A nanobody against a YARHG domain-containing protein

The target, a YARHG domain-containing protein from unclassified Bacillota, possibly a single domain of it: MDNELFKLYVLAELRYKKHFNNLNDDDLFPSGWYGNKNYQKKIEIICEAIETNTLIVNTKSYLDIIEKNM

The starting binder, a nanobody of 125 residues: QVQLVESGGGVVQPGRSLRLSCAASGSTSNIIVVGWYRQAPGKQRELVASIGTGAGLTNYADSVKGRFTISRDNSKNTMYLQMNSLKPEDTAVYYCYASVLLLSPDVELGTYLYWGQGTQVTVSS

In silico complex, binder last:
Amino acid sequence: MDNELFKLYVLAELRYKKHFNNLNDDDLFPSGWYGNKNYQKKIEIICEAIETNTLIVNTKSYLDIIEKNM
Amino acid sequence: QVQLVESGGGVVQPGRSLRLSCAASGSTSNIIVVGWYRQAPGKQRELVASIGTGAGLTNYADSVKGRFTISRDNSKNTMYLQMNSLKPEDTAVYYCYASVLLLSPDVELGTYLYWGQGTQVTVSS
């Protein structure tokens, strides 16, 4: 069910925002992030980014992965 | 289930090098980060180095930056820690770890840690 994957994505995004605390969305996510609907890949990127303490918006490798999986 | 097997530990003199290896087996497709923790006697386990399986980004403890290098091979099932310019303060049990993403059918999102058994590194005259 696609609804379950979307719910997991929403949770992952909330954890990301909490982890990088008090930053604006422009400082957290790249342009076009919300237009990307590959929720499985977004969850993977978010969880890796949290664990490595790395902002997605600042990371060329993540930006490339997001573009490739659009 | 992920199984991790370390190798490469030993006793060396200060200033020398060692390379640790960690081979992962089992259900490895959901591993998102691999790395090394270490634990000296009487101290808490601390992160030494990690590498992401998606973007390949590395993270190092300040105490090892410039001396240690984490890498993965092309198979993505084996990782290495090259430890140069070893100091007595690097003496510890080194644990390979893997962080595994769990996408539960019960709408649960989690990362779970799997650990190797540890390999002793002793830096001593």

Every structure and binding outcome described here was computed, and none was measured. Numbering runs sequentially along each chain, without an antibody scheme.

The site was mostly helical. At the start, the binder's CDR1 rested on the target's Cys47, Glu48 and Glu51, while CDR2 offered backbone hydrogen bonds to target Glu48. CDR3 bonded to target Glu51 and Arg15 and laid leucines across a hydrophobic patch including Leu8, Leu11, Ala12 and Ile43. Each round mutated the best design so far, which I call the template.

In the first round, the binder was changed by p.Gly52Phe + p.Ser99Lys, and a severe impairment of binding was predicted. Binder Gly52 had grazed target Glu48, and binder Ser99 had hydrogen-bonded to target Glu51. The variant could not be placed reliably. Both replacements were much larger, so crowding was plausible, but neither could be singled out.

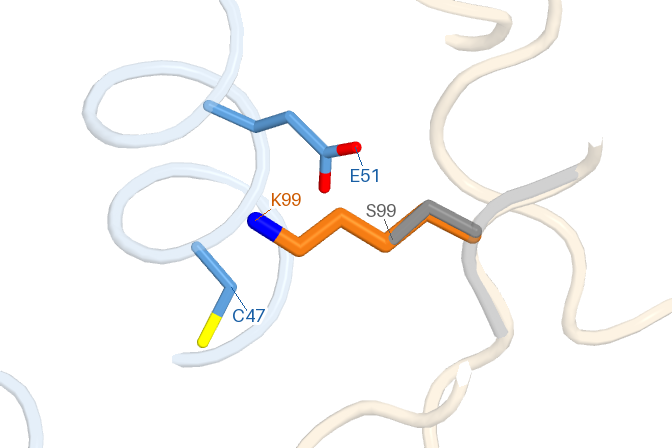
The p.Ser99Lys mutation overlaid on the template's pose near target Cys47 and Glu51, with the old side chain gray, the new one orange and target residues blue. These views use one predicted model apiece and draw its polar contacts as dashes; some don't hold up in repeat predictions, and the text doesn't count them.

The binder bearing p.Thr28Ile + p.Thr111Phe was predicted to engage the target less tightly than the template. Binder Thr28 had made no lasting contact, and Thr111 only brushed target Glu51. Both became hydrophobic, but with no dependable pose, the contacts offered no explanation.

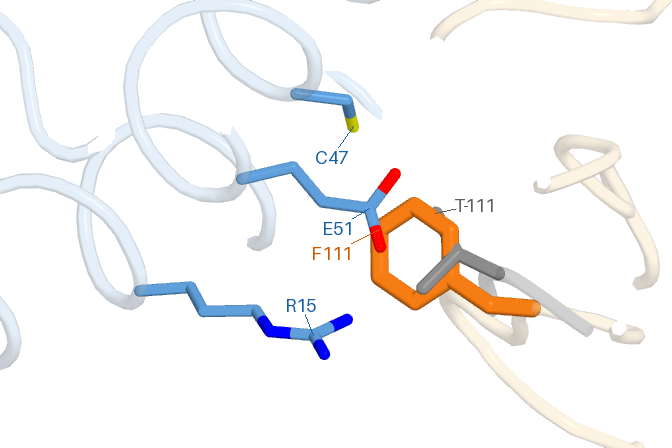
The p.Thr111Phe mutation with target Arg15, Cys47 and Glu51.

Benchmarked against the template, p.Leu109Ile ranked higher for predicted binding. This CDR3 leucine had lain against the target's Leu11, Ala12, Arg15 and Cys47. Isoleucine kept Leu11, Ala12 and the backbone bond to Arg15, and traded the other packing for Leu8. The two side chains are isomers, so shape presumably mattered: branching nearer the backbone seemed to suit this hydrophobic patch. The variant became the template.

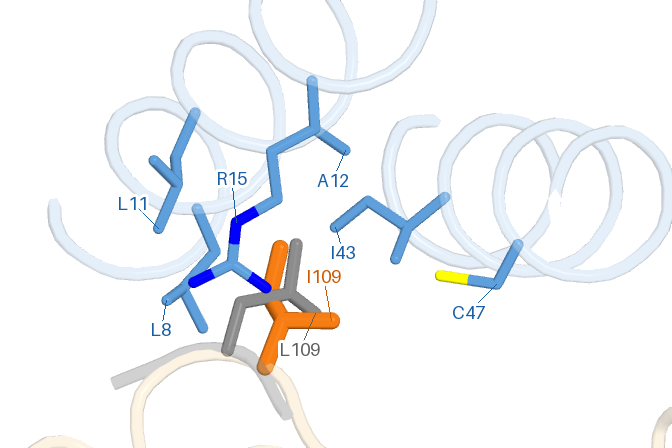
The p.Leu109Ile mutation among target Leu8, Leu11, Ala12, Arg15 and Cys47.

With p.Ala55Arg + p.Leu57Gly, the direction of predicted binding was downward. Binder Arg55 kept the backbone bond to target Glu48 and leaned on Glu48 and Tyr62, but lost alanine's bond to target Thr59. Binder Leu57 had covered the target's Glu48, Ala49, Thr54 and Thr59, whereas glycine hardly reached the surface. Binder Asn59 also lost its bond to the backbone of target Thr52. Stripping away the leucine's packing was a plausible cost, though arginine may have contributed.

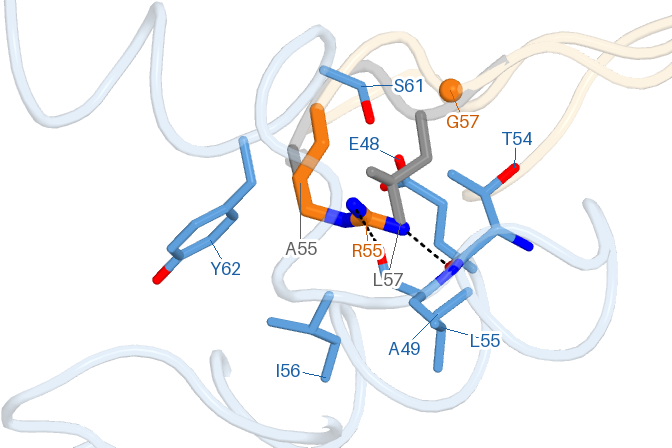
The p.Ala55Arg + p.Leu57Gly mutations with target Glu48, Ala49, Thr54 and Tyr62.

The next change, p.Ala55Met, left the modelled hold neither tighter nor looser. Methionine reached the target's Ile45, Ile56, Tyr62 and Ile65 and kept the backbone bond to Glu48, while giving up the one to Thr59. There was evidently room for a hydrophobic side chain, although its gains may have been offset by the lost bond or the cost of ordering a flexible chain. The template stayed.

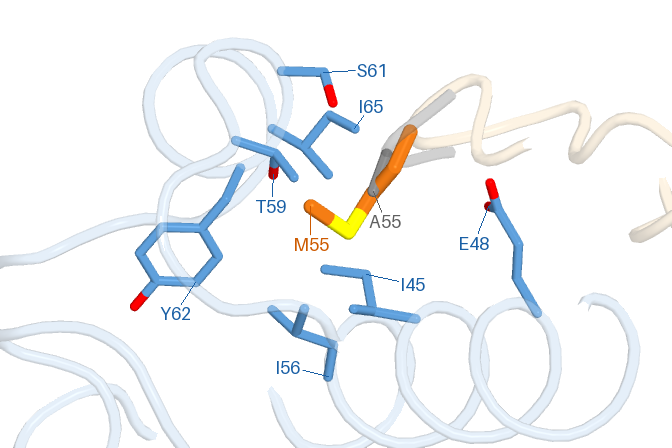
The p.Ala55Met mutation beside target Ile45, Ile56, Tyr62 and Ile65.

The binder was then changed by p.Leu57Lys + p.Thr111Arg, and predicted binding was impaired. Binder Arg111 formed a salt bridge with target Glu51, which threonine had only skimmed. Binder Lys57, however, retained just target Thr54 from the leucine's contacts. Binder Val33 slipped off target Glu48 and Thr52, and binder Gly56 lost its backbone bond to Glu48. The salt bridge apparently could not make up for these losses.

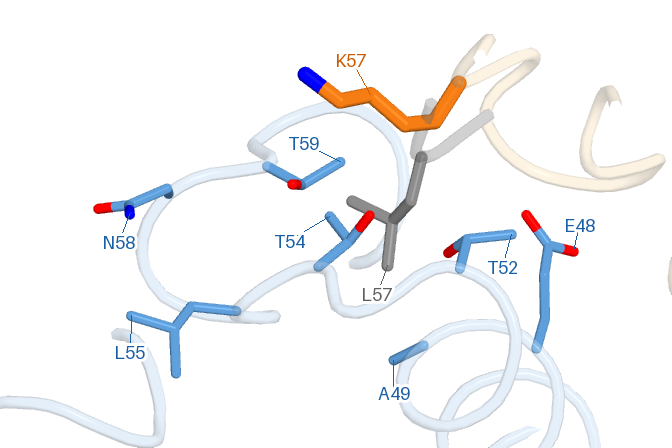
The p.Leu57Lys mutation with target Glu48, Ala49, Thr54 and Thr59.

The binder carrying p.Gly54Ile + p.Ala55Val was expected to engage the target more tightly than the template. Binder Ile54 added packing against target Glu44, where glycine had no side chain to offer. Binder Val55 nestled against the target's Ile45, Thr59, Tyr62 and Ile65, and its backbone bonded to Ser61 in place of Thr59. Both kept their backbone bonds to target Glu48. Adding nonpolar surface around that anchor probably helped, though the credit belonged to the pair. Both mutations entered the template.

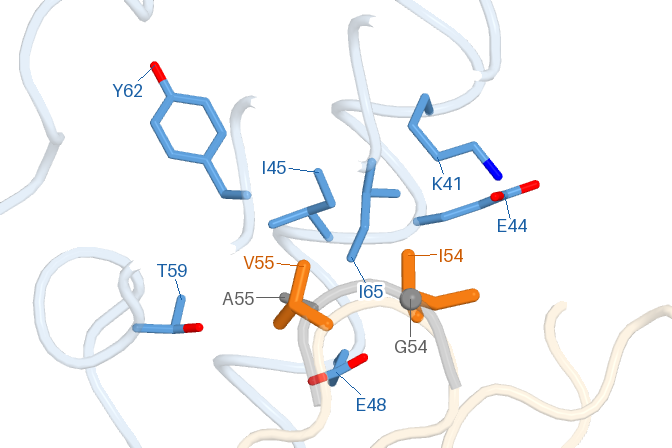
The p.Gly54Ile + p.Ala55Val mutations with target Glu44, Ile45, Glu48, Tyr62 and Ile65.

Set against this template, p.Thr53Leu + p.Ile54Asp ranked far lower for predicted binding, and no credible pose emerged. Binder Thr53 had only skirted target Glu48, while Ile54 had rested on target Glu44. Aspartate would put a negative charge beside both glutamates, so repulsion was a reasonable suspicion, although the leucine was never tested separately.

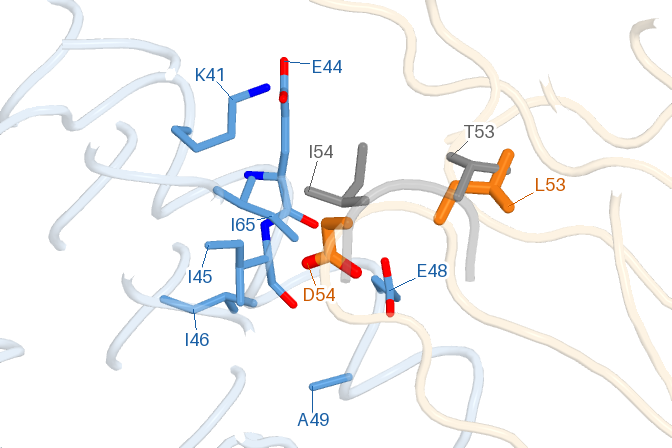
The p.Thr53Leu + p.Ile54Asp mutations overlaid on the template's pose near target Glu44, Ile45 and Glu48.

For p.Thr111His, predicted binding moved neither up nor down. Histidine, like threonine, made only glancing contact with target Glu51, suggesting that this binder position lay at the rim of the interface. The mutation was not kept.

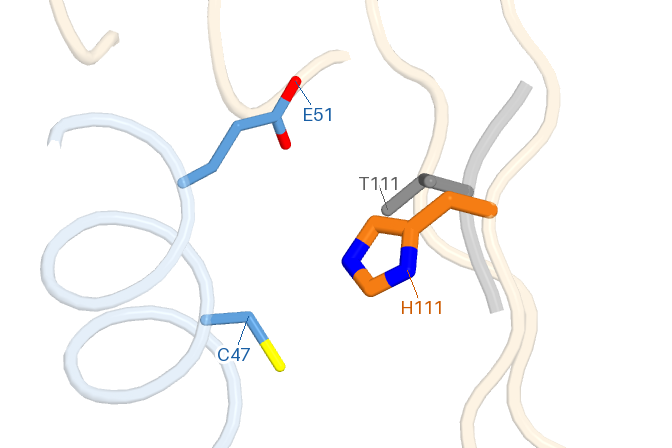
The p.Thr111His mutation near target Cys47 and Glu51.

The change p.Leu103Tyr loosened the modelled hold. Tyrosine preserved the leucine's packing on target Ile43 and added a hydrogen bond to target Gln40, so the contacts did not explain the decline. Perhaps the ring fitted less comfortably, and an exposed hydrogen bond, competing with water, repaid little.

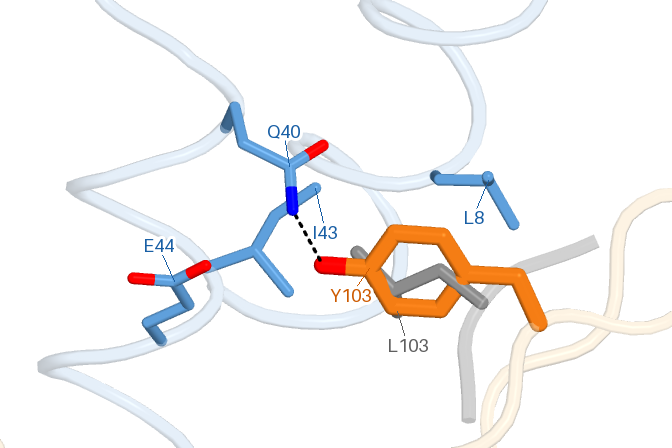
The p.Leu103Tyr mutation with target Leu8, Gln40, Ile43 and Glu44.

When the binder was changed by p.Ile51Leu + p.Leu57Lys, a loss of binding was predicted. Binder position 51 stayed marginal to target Thr52. Lys57 bonded to the backbone of target Asn58 and still touched Thr54, but again surrendered Glu48, Ala49 and Thr59. Backbone bonds from binder Val55 to target Ser61 and from binder Thr58 to target Thr54 also vanished. Lysine had now declined with different partners, which suggested it was a poor substitute for leucine's nonpolar bulk.

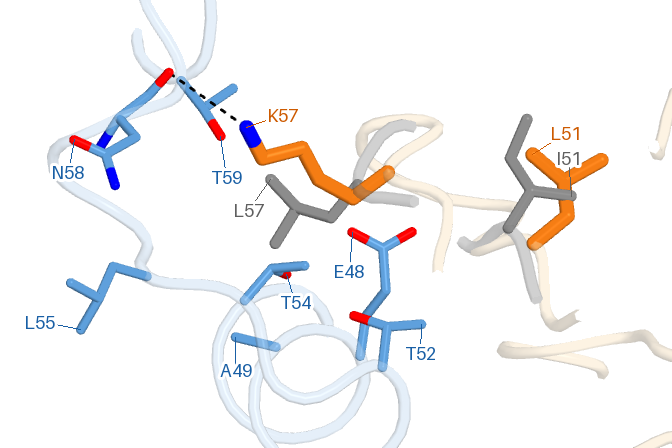
The p.Ile51Leu + p.Leu57Lys mutations with target Glu48, Thr52, Thr54 and Asn58.

The binder bearing p.Gly52Ala was predicted to engage the target far less tightly than the template. Glycine had sat just at the edge of target Glu48 and Thr52, and the added methyl pressed on Glu48. Binder Ile32 and Ile54 gained contact with that glutamate, but binder Val33 lost both it and Thr52, and binder Val55 left target Ile45. Even the smallest addition seemed to reseat the loops, either for lack of room or because the backbone needed glycine's freedom.

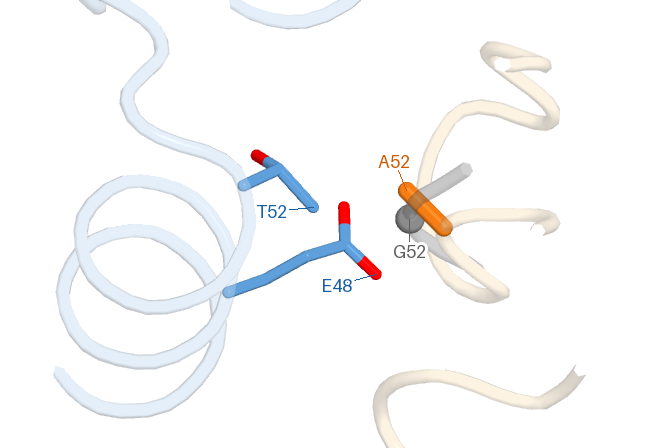
The p.Gly52Ala mutation beside target Glu48 and Thr52.

Compared with the template, p.Gly52Thr + p.Val55Leu ranked much lower for predicted binding. No trustworthy pose showed whether leucine could take over valine's place against target Ile45, Tyr62 and Ile65. Since alanine alone had been so costly at binder position 52, the larger threonine was the likelier cause.

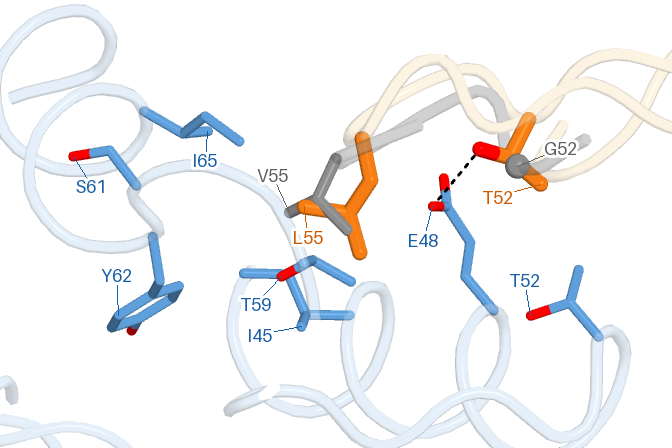
The p.Gly52Thr + p.Val55Leu mutations with target Ile45, Glu48, Thr52, Tyr62 and Ile65.

With p.Ser50Ala + p.Ser99Glu, the predicted direction was steeply downward, and the pose was uncertain. Binder Ser50 had scarcely met target Thr52, whereas Ser99 had bonded to target Glu51. Glutamate would replace that donor with a like charge. Yet the variant with lysine there had also fallen, so small size may have mattered as much as charge. Neither replacement was tested alone.

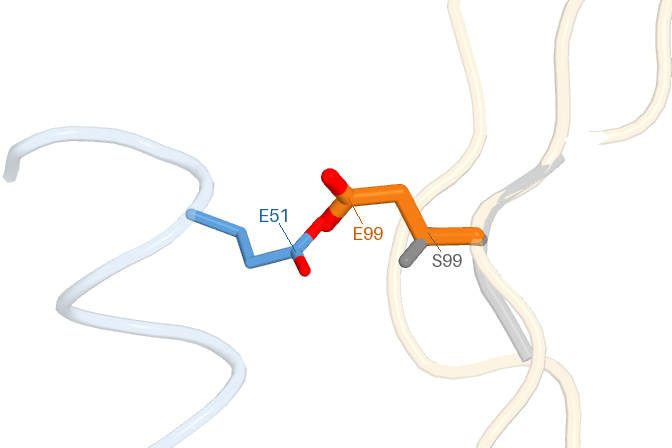
The p.Ser99Glu mutation overlaid on the template's pose beside target Glu51.

The change p.Leu57Pro + p.Thr111Glu tightened the modelled hold. Binder Pro57 packed against the target's Glu48, Thr52 and Thr54. Having no amide hydrogen, it gave up the leucine's backbone bond to Glu48, and neighbouring bonds to target Ser61, Thr54 and Thr52 went too. Binder Glu111 sat near target Glu51, nominally an unfavorable pairing, while binder Glu108 gained packing on target Leu8. The contacts did not readily explain the gain, though proline may have stiffened CDR2 in a useful shape. Both mutations were carried into the template.

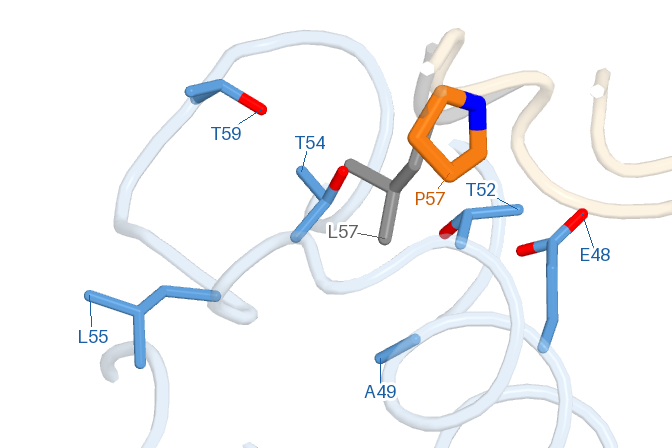
The p.Leu57Pro mutation with target Glu48, Thr52 and Thr54.

Next the binder was changed by p.Ser29Asp + p.Leu113Asn, and a large impairment was predicted, with no convincing pose. Binder Ser29 had no regular contact, and Leu113 merely grazed target Glu51. The contacts therefore gave little clue, though the leucine might have supported CDR3 itself.

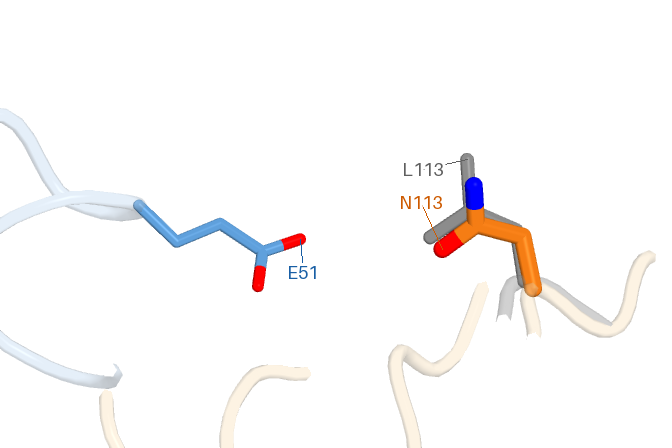
The p.Leu113Asn mutation overlaid on the template's pose near target Glu51.

The binder with p.Val55Tyr + p.Ile109Tyr was expected to engage the target much less tightly than the template. Binder Tyr55 kept valine's contacts with target Glu48, Tyr62 and Ile65. Binder Tyr109 touched only target Leu8, abandoning Leu11, Ala12 and the backbone bond to Arg15, and binder Glu108 lost its packing too. This suggested that the ring at 109 was too bulky for the patch, although the pairing left that unproven.

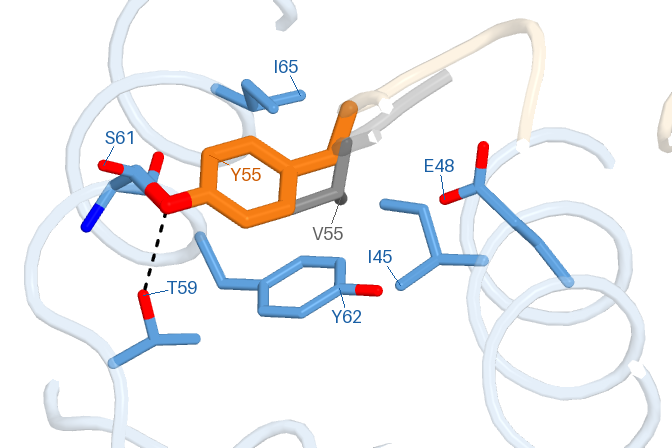
The p.Val55Tyr mutation with target Glu48, Tyr62 and Ile65.

Benchmarked against the template, p.Ser29Asp + p.Val34Met ranked about equally for predicted binding and was not adopted. Neither binder position held onto the target before or after. Aspartate's apparent harmlessness here pointed to p.Leu113Asn as the cause of the earlier drop.

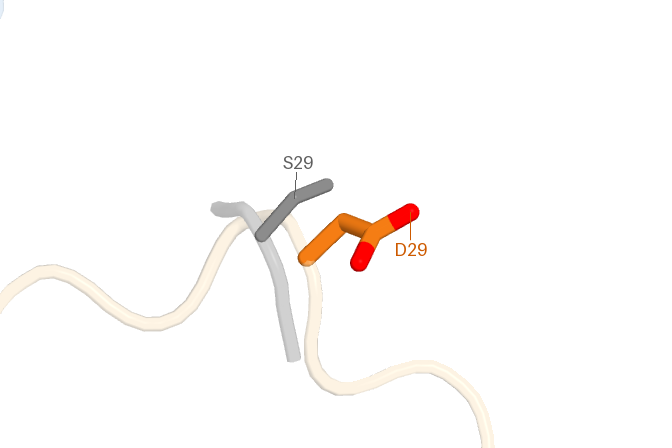
The p.Ser29Asp mutation, with no target residue close enough to be drawn.

For p.Pro57Val + p.Asn59Ile, predicted binding went sharply downward. Binder Ile59 rested on target Thr52, as asparagine had. Binder Val57 kept target Thr52 and Thr54 but exchanged Glu48 for Tyr62. Binder Val33 again left target Glu48 and Thr52, and binder Gly56 lost its bond to Glu48. The pair seemed to unsettle the loops around that glutamate.

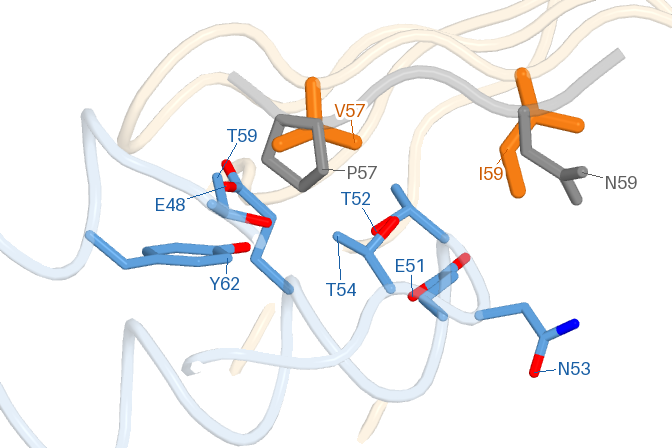
The p.Pro57Val + p.Asn59Ile mutations with target Glu48, Thr52, Thr54 and Tyr62.

The best design overall thus carried p.Gly54Ile + p.Ala55Val + p.Leu57Pro + p.Leu109Ile + p.Thr111Glu. Its predicted binding was far better than the start's, and its modelled interface was moderately confident.

Its sequence: QVQLVESGGGVVQPGRSLRLSCAASGSTSNIIVVGWYRQAPGKQRELVASIGTIVGPTNYADSVKGRFTISRDNSKNTMYLQMNSLKPEDTAVYYCYASVLLLSPDVEIGEYLYWGQGTQVTVSS

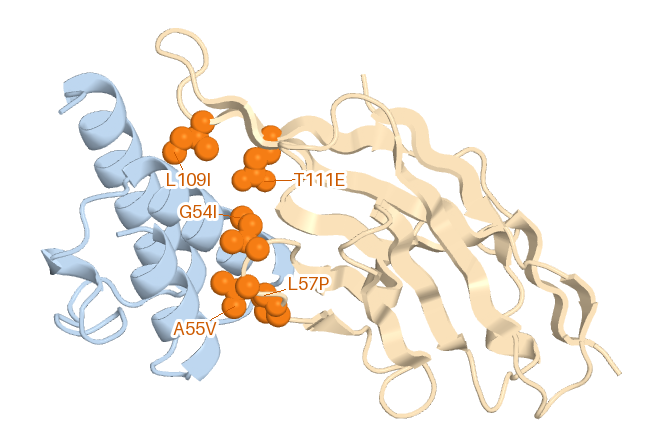
The whole final complex, with the target pale blue, the binder pale orange and side chains differing from the start as orange spheres.

So what did this target want? The predictions favored a CDR2 wrapped around target Glu48, with backbone hydrogen bonds from binder residues 53 to 56, glycine at 52 and Val33 packed alongside. They favored aliphatic side chains at binder 54 and 55, facing target Glu44 and the Tyr62 and Ile65 patch, and at 57 a proline or leucine that stayed against Glu48. In CDR3, they favored keeping the small donor Ser99 at target Glu51, Leu101 on Glu44 and Cys47, and Leu103 on Ile43, with isoleucine at 109 on target Leu11 and Ala12 and its backbone bonded to Arg15.

The clearest things to avoid, by these predictions, were a side chain at binder position 52 and tyrosine at 103. Less certainly, because they came in pairs, the predictions disfavored charge at 54 or 99, glycine, lysine or valine at 57, tyrosine at 109 and asparagine at 113. On this acidic face, they favored close nonpolar fit around the backbone anchors over added positive charge.